# A nanobody against a FAS1-like dehydratase domain

The target is a FAS1-like dehydratase domain-containing protein from Pontibacillus.

Target sequence: MEKWKDAQTDRIPITITRDEVRRFAKGVIEENLIYFDEEKAREQGFEDLPLPVTMPVTFWHYFSIPWLKEVSEPLIHGKQGFEYHHPLICNHTYQGQLILNDVYEKTGSKGTMIFLEHTLNLYSQEELHAEVFTTLILFKKEGV

Starting nanobody, numbered sequentially along the chain: EVQLVESGGGLVQAGGSLRLSCVASGINANVNYSAWYRQPPGNERDWVATILLFMTKYADSVKGRFTVSRDNAKNTLYLQMNSLEPEDTATYYCWDILKDIWGQGTLVTVSS

Every structure and outcome here is a computational prediction, unconfirmed by experiment.

## Across the three CDR loops

The binder's Met55, in CDR2, rests on the target's Thr54 and Gln80, and its Trp95, in CDR3, covers the target's Gly27. Is predicted binding diminished in the M55F/W95E variant? Yes, diminished. No reliable complex emerges. Glutamate may be a poor cover for a glycine, or phenylalanine too rigid to replace methionine; the trial cannot separate them.

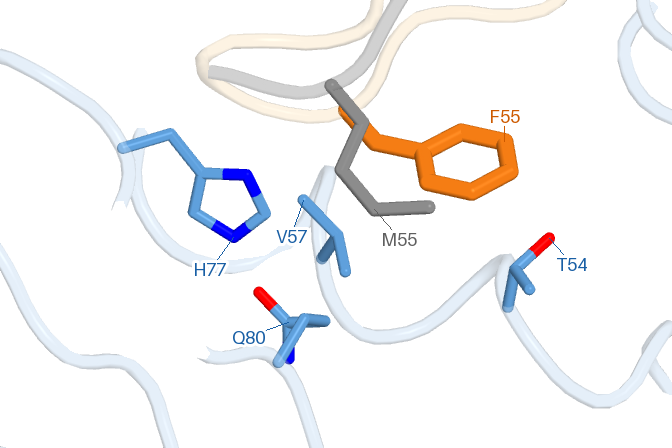
M55F near the target's Thr54 and Gln80, with the old side chain gray, the new one orange and target residues blue. Dashes in these pictures mark polar contacts in a single prediction; the text goes by what most predictions agree on, which may be fewer bonds.

The binder's Tyr33, in CDR1, touches the target's Val57 and Thr58, while CDR2's Leu53 and Phe54 meet the target's Val57 and His77, respectively. Does Y33N/L53Y/F54L reduce predicted binding? Yes, it reduces it. The placement becomes uncertain, perhaps because reshaping these side chains together spoils their fit around Val57.

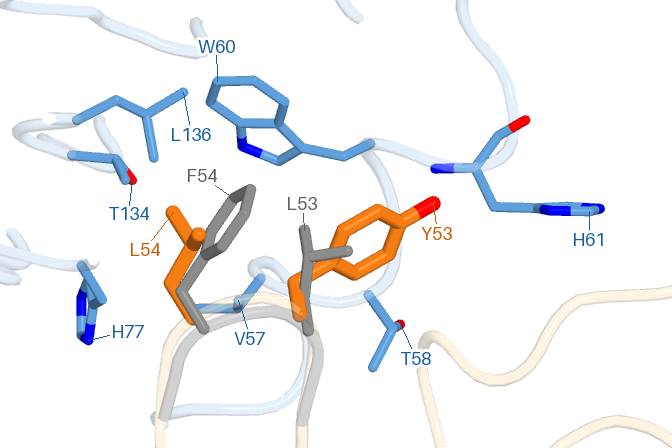
F54L and L53Y near the target's Val57, Trp60 and His77.

CDR1's Asn32 makes no lasting contact with the target. Is N32L predicted to be a stronger binder than the incumbent, the best design so far? No, about equivalent. Leucine finds no steady partner either, so its nonpolar surface presumably goes unused. The starting design stays.

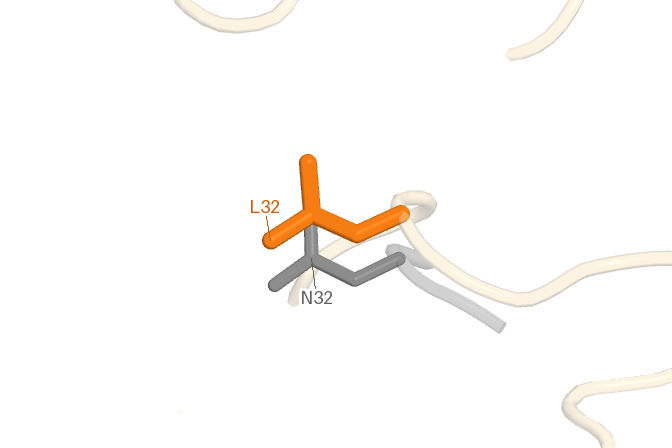
N32L, with no target residue close enough to draw.

The binder's Leu53 lies on the target's Val57, its Ile97 on Phe24 and Gly27, and its Leu98 on Thr58. With L53D/I97G/L98A, would you expect a stronger or weaker binder? Weaker. The model cannot settle on a complex. Trimming CDR3 and putting a charge beside a valine probably both sacrifice hydrophobic packing.

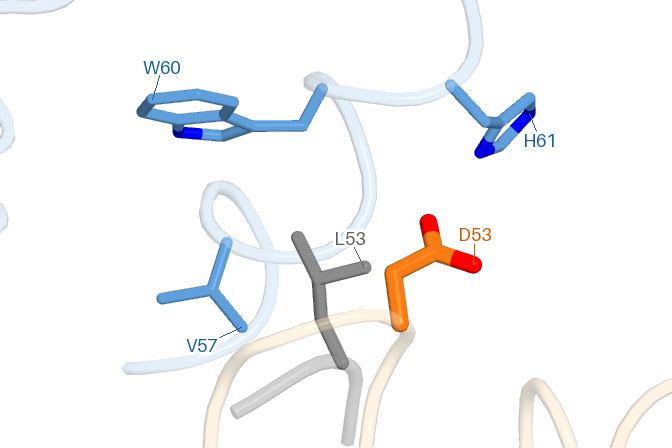
L53D near the target's Val57, Trp60 and His61.

Return to the binder's Tyr33, against the target's Val57 and Thr58. What is the expected effect of Y33R? It is expected to diminish binding. No dependable pose remains, and a single mutation is responsible. A flexible, charged chain seems a poor substitute for a flat ring on this partly nonpolar patch.

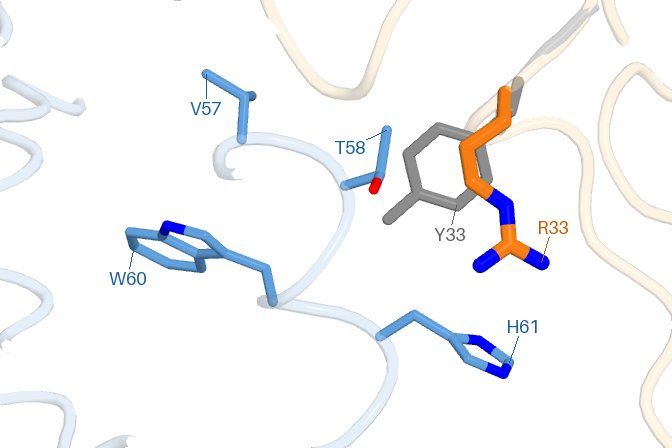
Y33R near the target's Val57, Thr58 and Trp60.

The binder's Phe54 meets the target's His77, while its Trp95 and Ile97 share Gly27, with Ile97 also reaching Phe24. Is modelled binding diminished in F54L/W95L/I97T? Yes, diminished. The docking is again uncertain. Glycine leaves a helix surface open for a broad side chain, and the smaller CDR3 residues may cover it poorly.

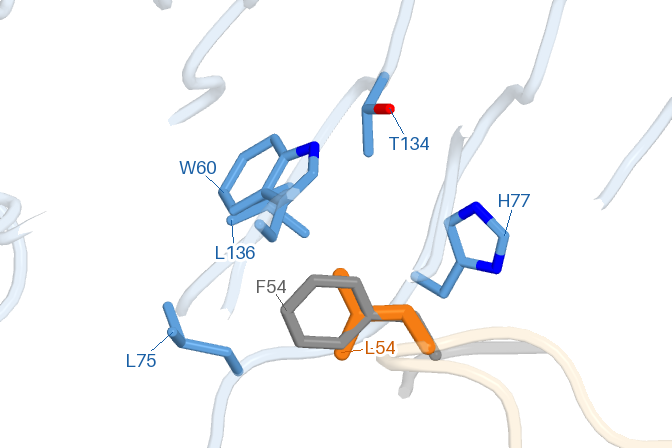
F54L near the target's Leu75 and His77.

The incumbent is still the starting design, with Tyr33 on the target's Val57 and Thr58, Phe54 on His77, and Ile97 on Phe24 and Gly27. Does Y33F/F54V/I97F reduce predicted binding? No, it increases it greatly, and this variant becomes the incumbent.

The binder's Phe33 and Val54 keep their predecessors' partners. Its Phe97 extends to the target's Val28 and forms a backbone hydrogen bond with Arg23, while its Leu52 gains the target's Thr54. Fuller coverage of the Gly27 helix is a plausible reason, though this trial alone cannot assign credit.

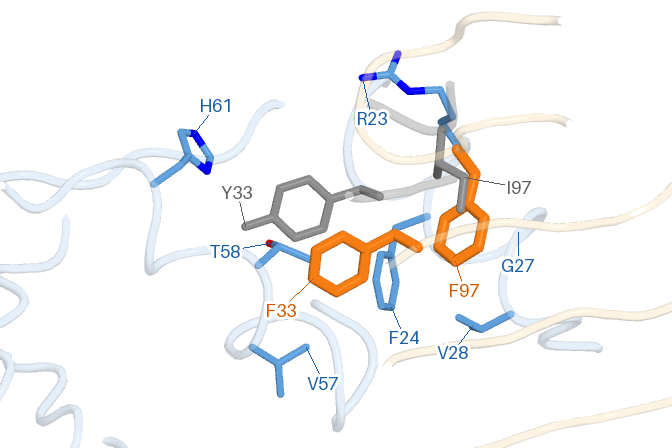
I97F and Y33F near the target's Arg23, Phe24, Gly27, Val28, Val57 and Thr58.

## Position 33 and its CDR2 neighbours

The binder's Asn32 now grazes the target's His77, its Phe33 lies on Val57 and Thr58, and CDR2's Thr50 hydrogen-bonds to the Gly27 backbone. Is N32D/F33L/T50V predicted to be stronger than the incumbent? No, much weaker.

The binder's Asp32 settles against the target's His77, but Leu33 keeps only Thr58, and Val50 touches Ile29 instead of bonding to Gly27. CDR2's Lys57 also loses its hydrogen bond to the target's Val28 backbone. Valine resembles threonine without the hydroxyl, so an unsatisfied backbone group may be part of the cost.

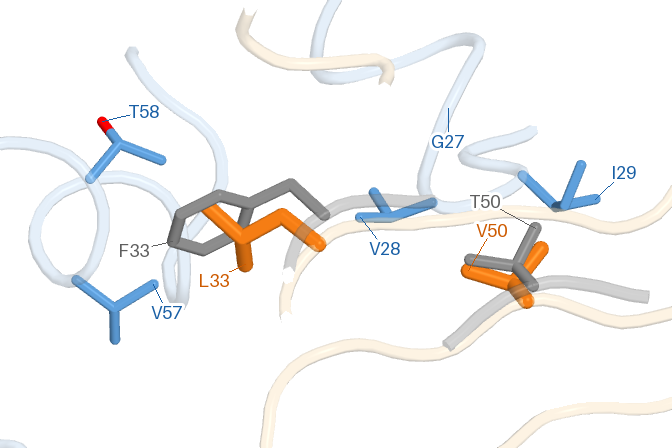
T50V and F33L near the target's Gly27, Ile29, Val57 and Thr58.

The incumbent's Phe33 contacts the target's Val57 and Thr58. If F33Y restores the original tyrosine, would you expect a stronger or weaker binder? Stronger, and the mutation is carried forward. Tyr33 touches only Thr58, and the binder's Lys57 exchanges its bond to the target's Val28 for packing on Ile29. These contacts do not explain the gain, but the reversal suggests that the earlier improvement came from F54V, I97F or both.

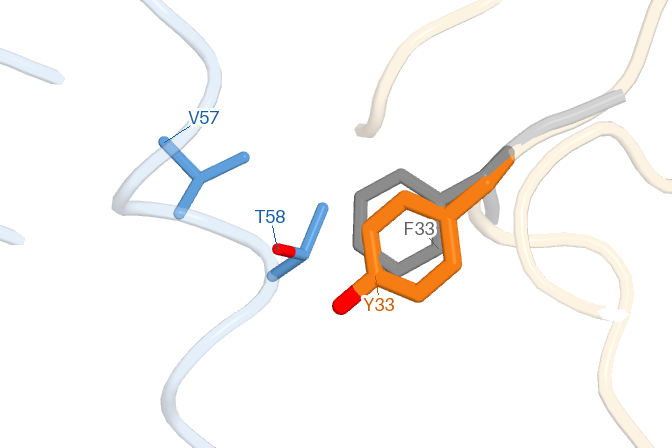
F33Y near the target's Val57 and Thr58.

Now the binder's Tyr33 rests on the target's Thr58, its Thr50 bonds to the Gly27 backbone, and its Val54 touches His77. What is the expected effect of Y33T/T50H/V54S? It is expected to diminish binding sharply.

The binder's His50 keeps the bond and adds the target's Val28, and Ser54 bonds to the Gly78 backbone. However, Thr33 hardly reaches Thr58, Lys57 stops packing on Ile29, and Phe97 loses its bond to Arg23. The new contacts apparently cannot repay those losses.

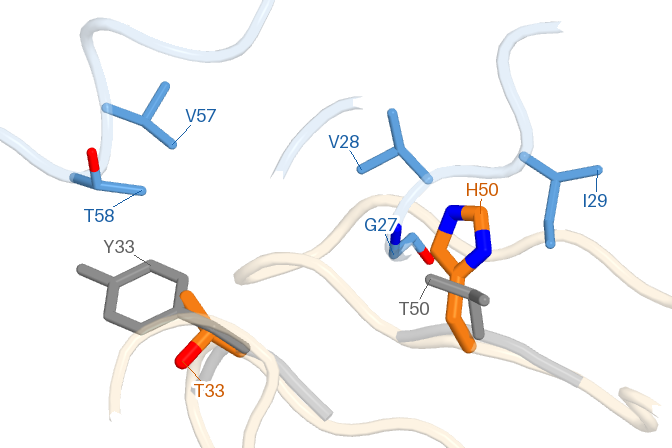
T50H and Y33T near the target's Gly27, Val28 and Thr58.

## CDR3 and the Arg23 helix

CDR3's Asp100 lies against the target's Arg23, and the binder's Tyr33 against Thr58. Is predicted binding diminished in Y33V/D100Q? Yes, severely. No convincing complex forms. The variant gives up both a ring and a negative charge beside an arginine, and either could matter.

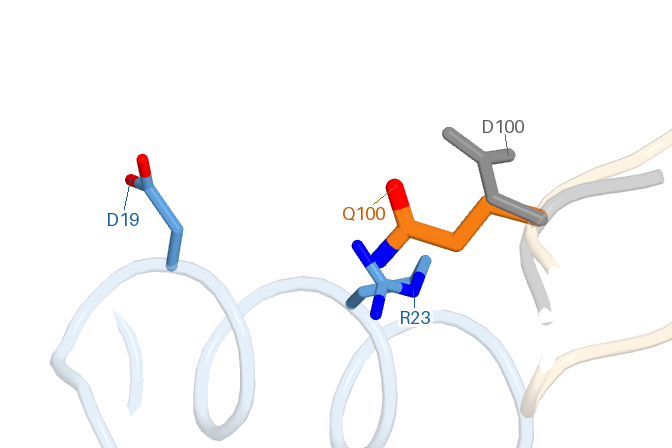
D100Q, overlaid on the earlier design's pose, near the target's Asp19 and Arg23.

Take the binder's Asp100 alone, still beside the target's Arg23. Does D100Y reduce predicted binding? Yes, greatly. The model loses confidence in the pose. A small acidic residue probably complements the arginine in a way that a bulky neutral ring cannot.

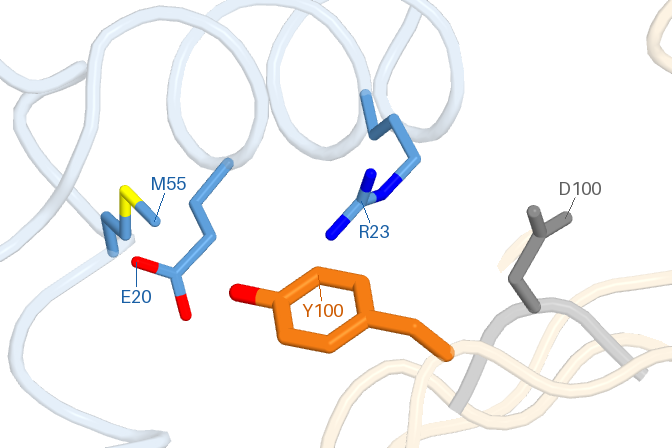
D100Y near the target's Glu20, Arg23 and Met55.

The binder's Phe97 covers the target's Phe24, Gly27 and Val28 and makes a backbone bond to Arg23, which Asp100 also touches. Is F97Y/D100T predicted to be stronger than the incumbent? No, far weaker. No trustworthy placement is found. Losing the charge could suffice, although tyrosine's hydroxyl might also sit badly against the helix.

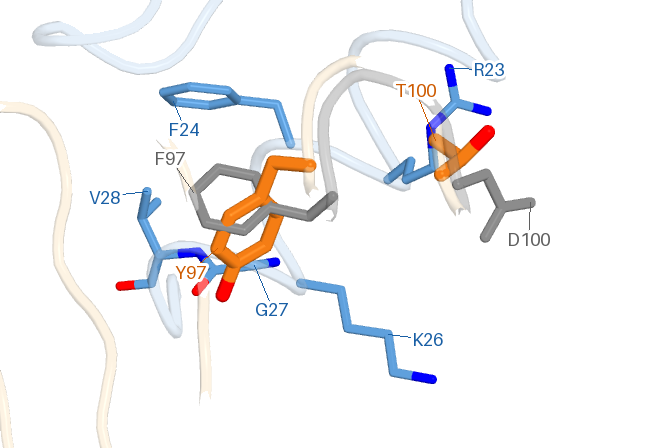
F97Y and D100T, overlaid on the earlier design's pose, near the target's Arg23, Phe24 and Gly27.

Suppose F97I alone removes that ring from the target's Phe24, Gly27 and Val28. Would you expect a stronger or weaker binder? Weaker. Ile97 keeps the backbone bond to Arg23 but loses the packing. Contacts shift elsewhere too: the binder's Leu52 leaves the target's Thr54 and Val57, while its Leu53 trades His77 for Trp60. This isolates a benefit of phenylalanine, probably its broad face.

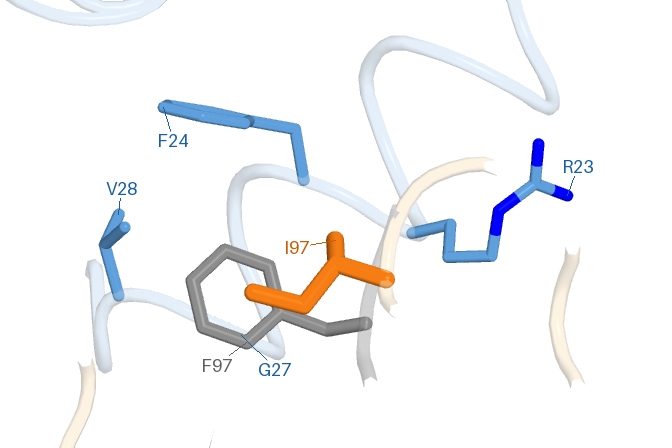
F97I near the target's Arg23, Phe24, Gly27 and Val28.

With the binder's Phe97 still on that nonpolar patch, what is the expected effect of F97N? It is expected to diminish binding drastically. Unlike isoleucine, asparagine leaves no credible pose. A small polar amide likely covers too little and is costly to bury.

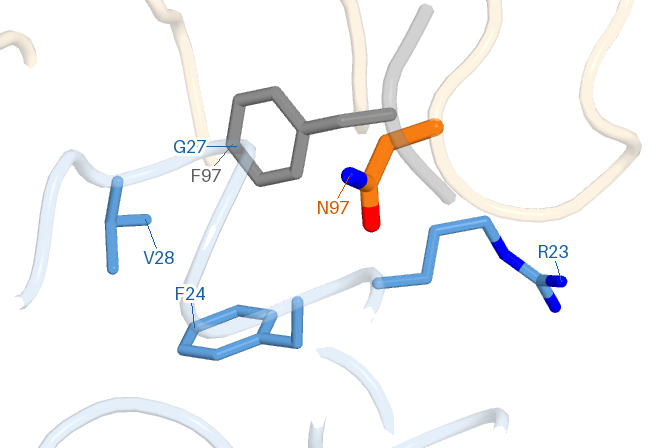
F97N near the target's Arg23, Phe24, Gly27 and Val28.

## The His77 strand and the Gly27 patch

In CDR2, Val54 touches the target's His77, while Lys57 contacts Ile29 and hydrogen-bonds to its backbone. Is predicted binding diminished in V54N/K57W? No, it is enhanced, and both mutations pass to the new incumbent.

The binder's Asn54 stays against the target's His77 and hydrogen-bonds to the backbone of His77 and Gly78. Its Trp57 lies on the target's Val28, while its Met55 leaves Thr54. An amide suits exposed strand backbone and an indole suits a valine, so either may drive the gain.

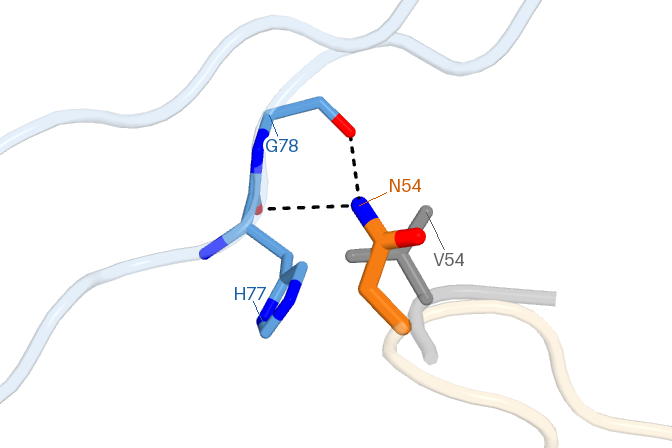
V54N near the target's His77 and Gly78.

The binder's Thr50 bonds to the target's Gly27 backbone, its Leu53 spans Val57 and His77, and its Phe97 covers Phe24, Gly27 and Val28. Does T50D/L53H/F97Y reduce predicted binding? Yes, steeply. The complex is no longer reliably placed. Each mutation adds polarity at a contact, which may be costly to bury, but none can be singled out.

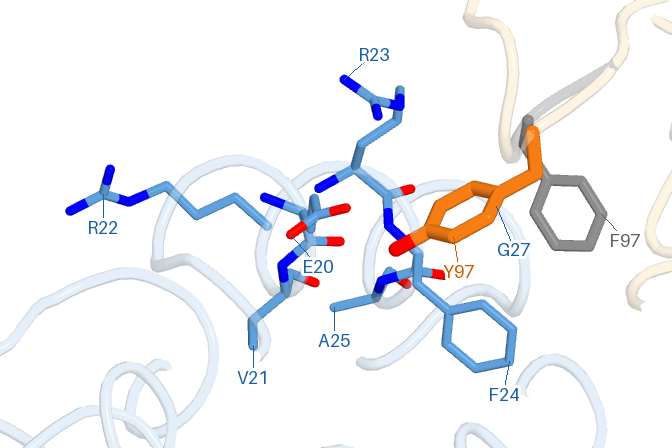
F97Y, overlaid on the earlier design's pose, near the target's Arg23, Phe24 and Gly27.

The binder's Phe97 remains on the target's Phe24, Gly27 and Val28. Is F97Q predicted to be stronger than the incumbent? No, far weaker, with no dependable pose. Glutamine reaches further than asparagine yet also fares badly, suggesting that length cannot replace a nonpolar ring.

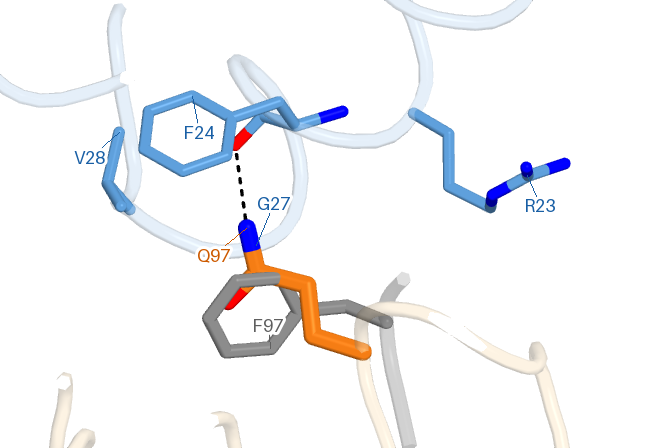
F97Q near the target's Arg23, Phe24, Gly27 and Val28.

## The whole interface

The best design overall carries F54N/K57W/I97F relative to the start. It has a confidently modelled interface and is predicted to bind far better.

Final sequence: EVQLVESGGGLVQAGGSLRLSCVASGINANVNYSAWYRQPPGNERDWVATILLNMTWYADSVKGRFTVSRDNAKNTLYLQMNSLEPEDTATYYCWDFLKDIWGQGTLVTVSS

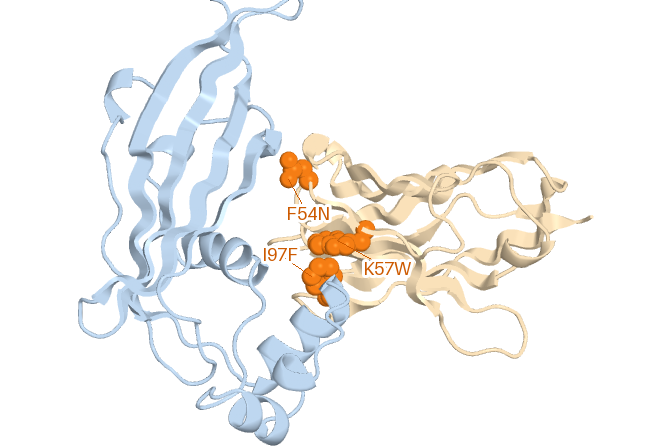
The final complex, with the target pale blue, the binder pale orange and side chains that differ from the start as orange spheres.

What does this target want? The predictions favor broad nonpolar cover over its Phe24, Gly27 and Val28, supplied best by the binder's Phe97, with Trp95 and Trp57 alongside. They favor tyrosine at binder position 33, against the target's Thr58, and aspartate at 100, beside Arg23.

Support is less direct for the binder's Thr50 and Asn54, which bond to target backbone at Gly27 and at His77 and Gly78, and for its leucines at 53 and 98, on Val57 and Thr58. These, like both tryptophans, were only changed in combination.

The predictions argue against small or polar side chains at binder position 97, arginine at 33 and a bulky neutral residue at 100. They offer no reward for leucine at 32, where it finds nothing to pack against.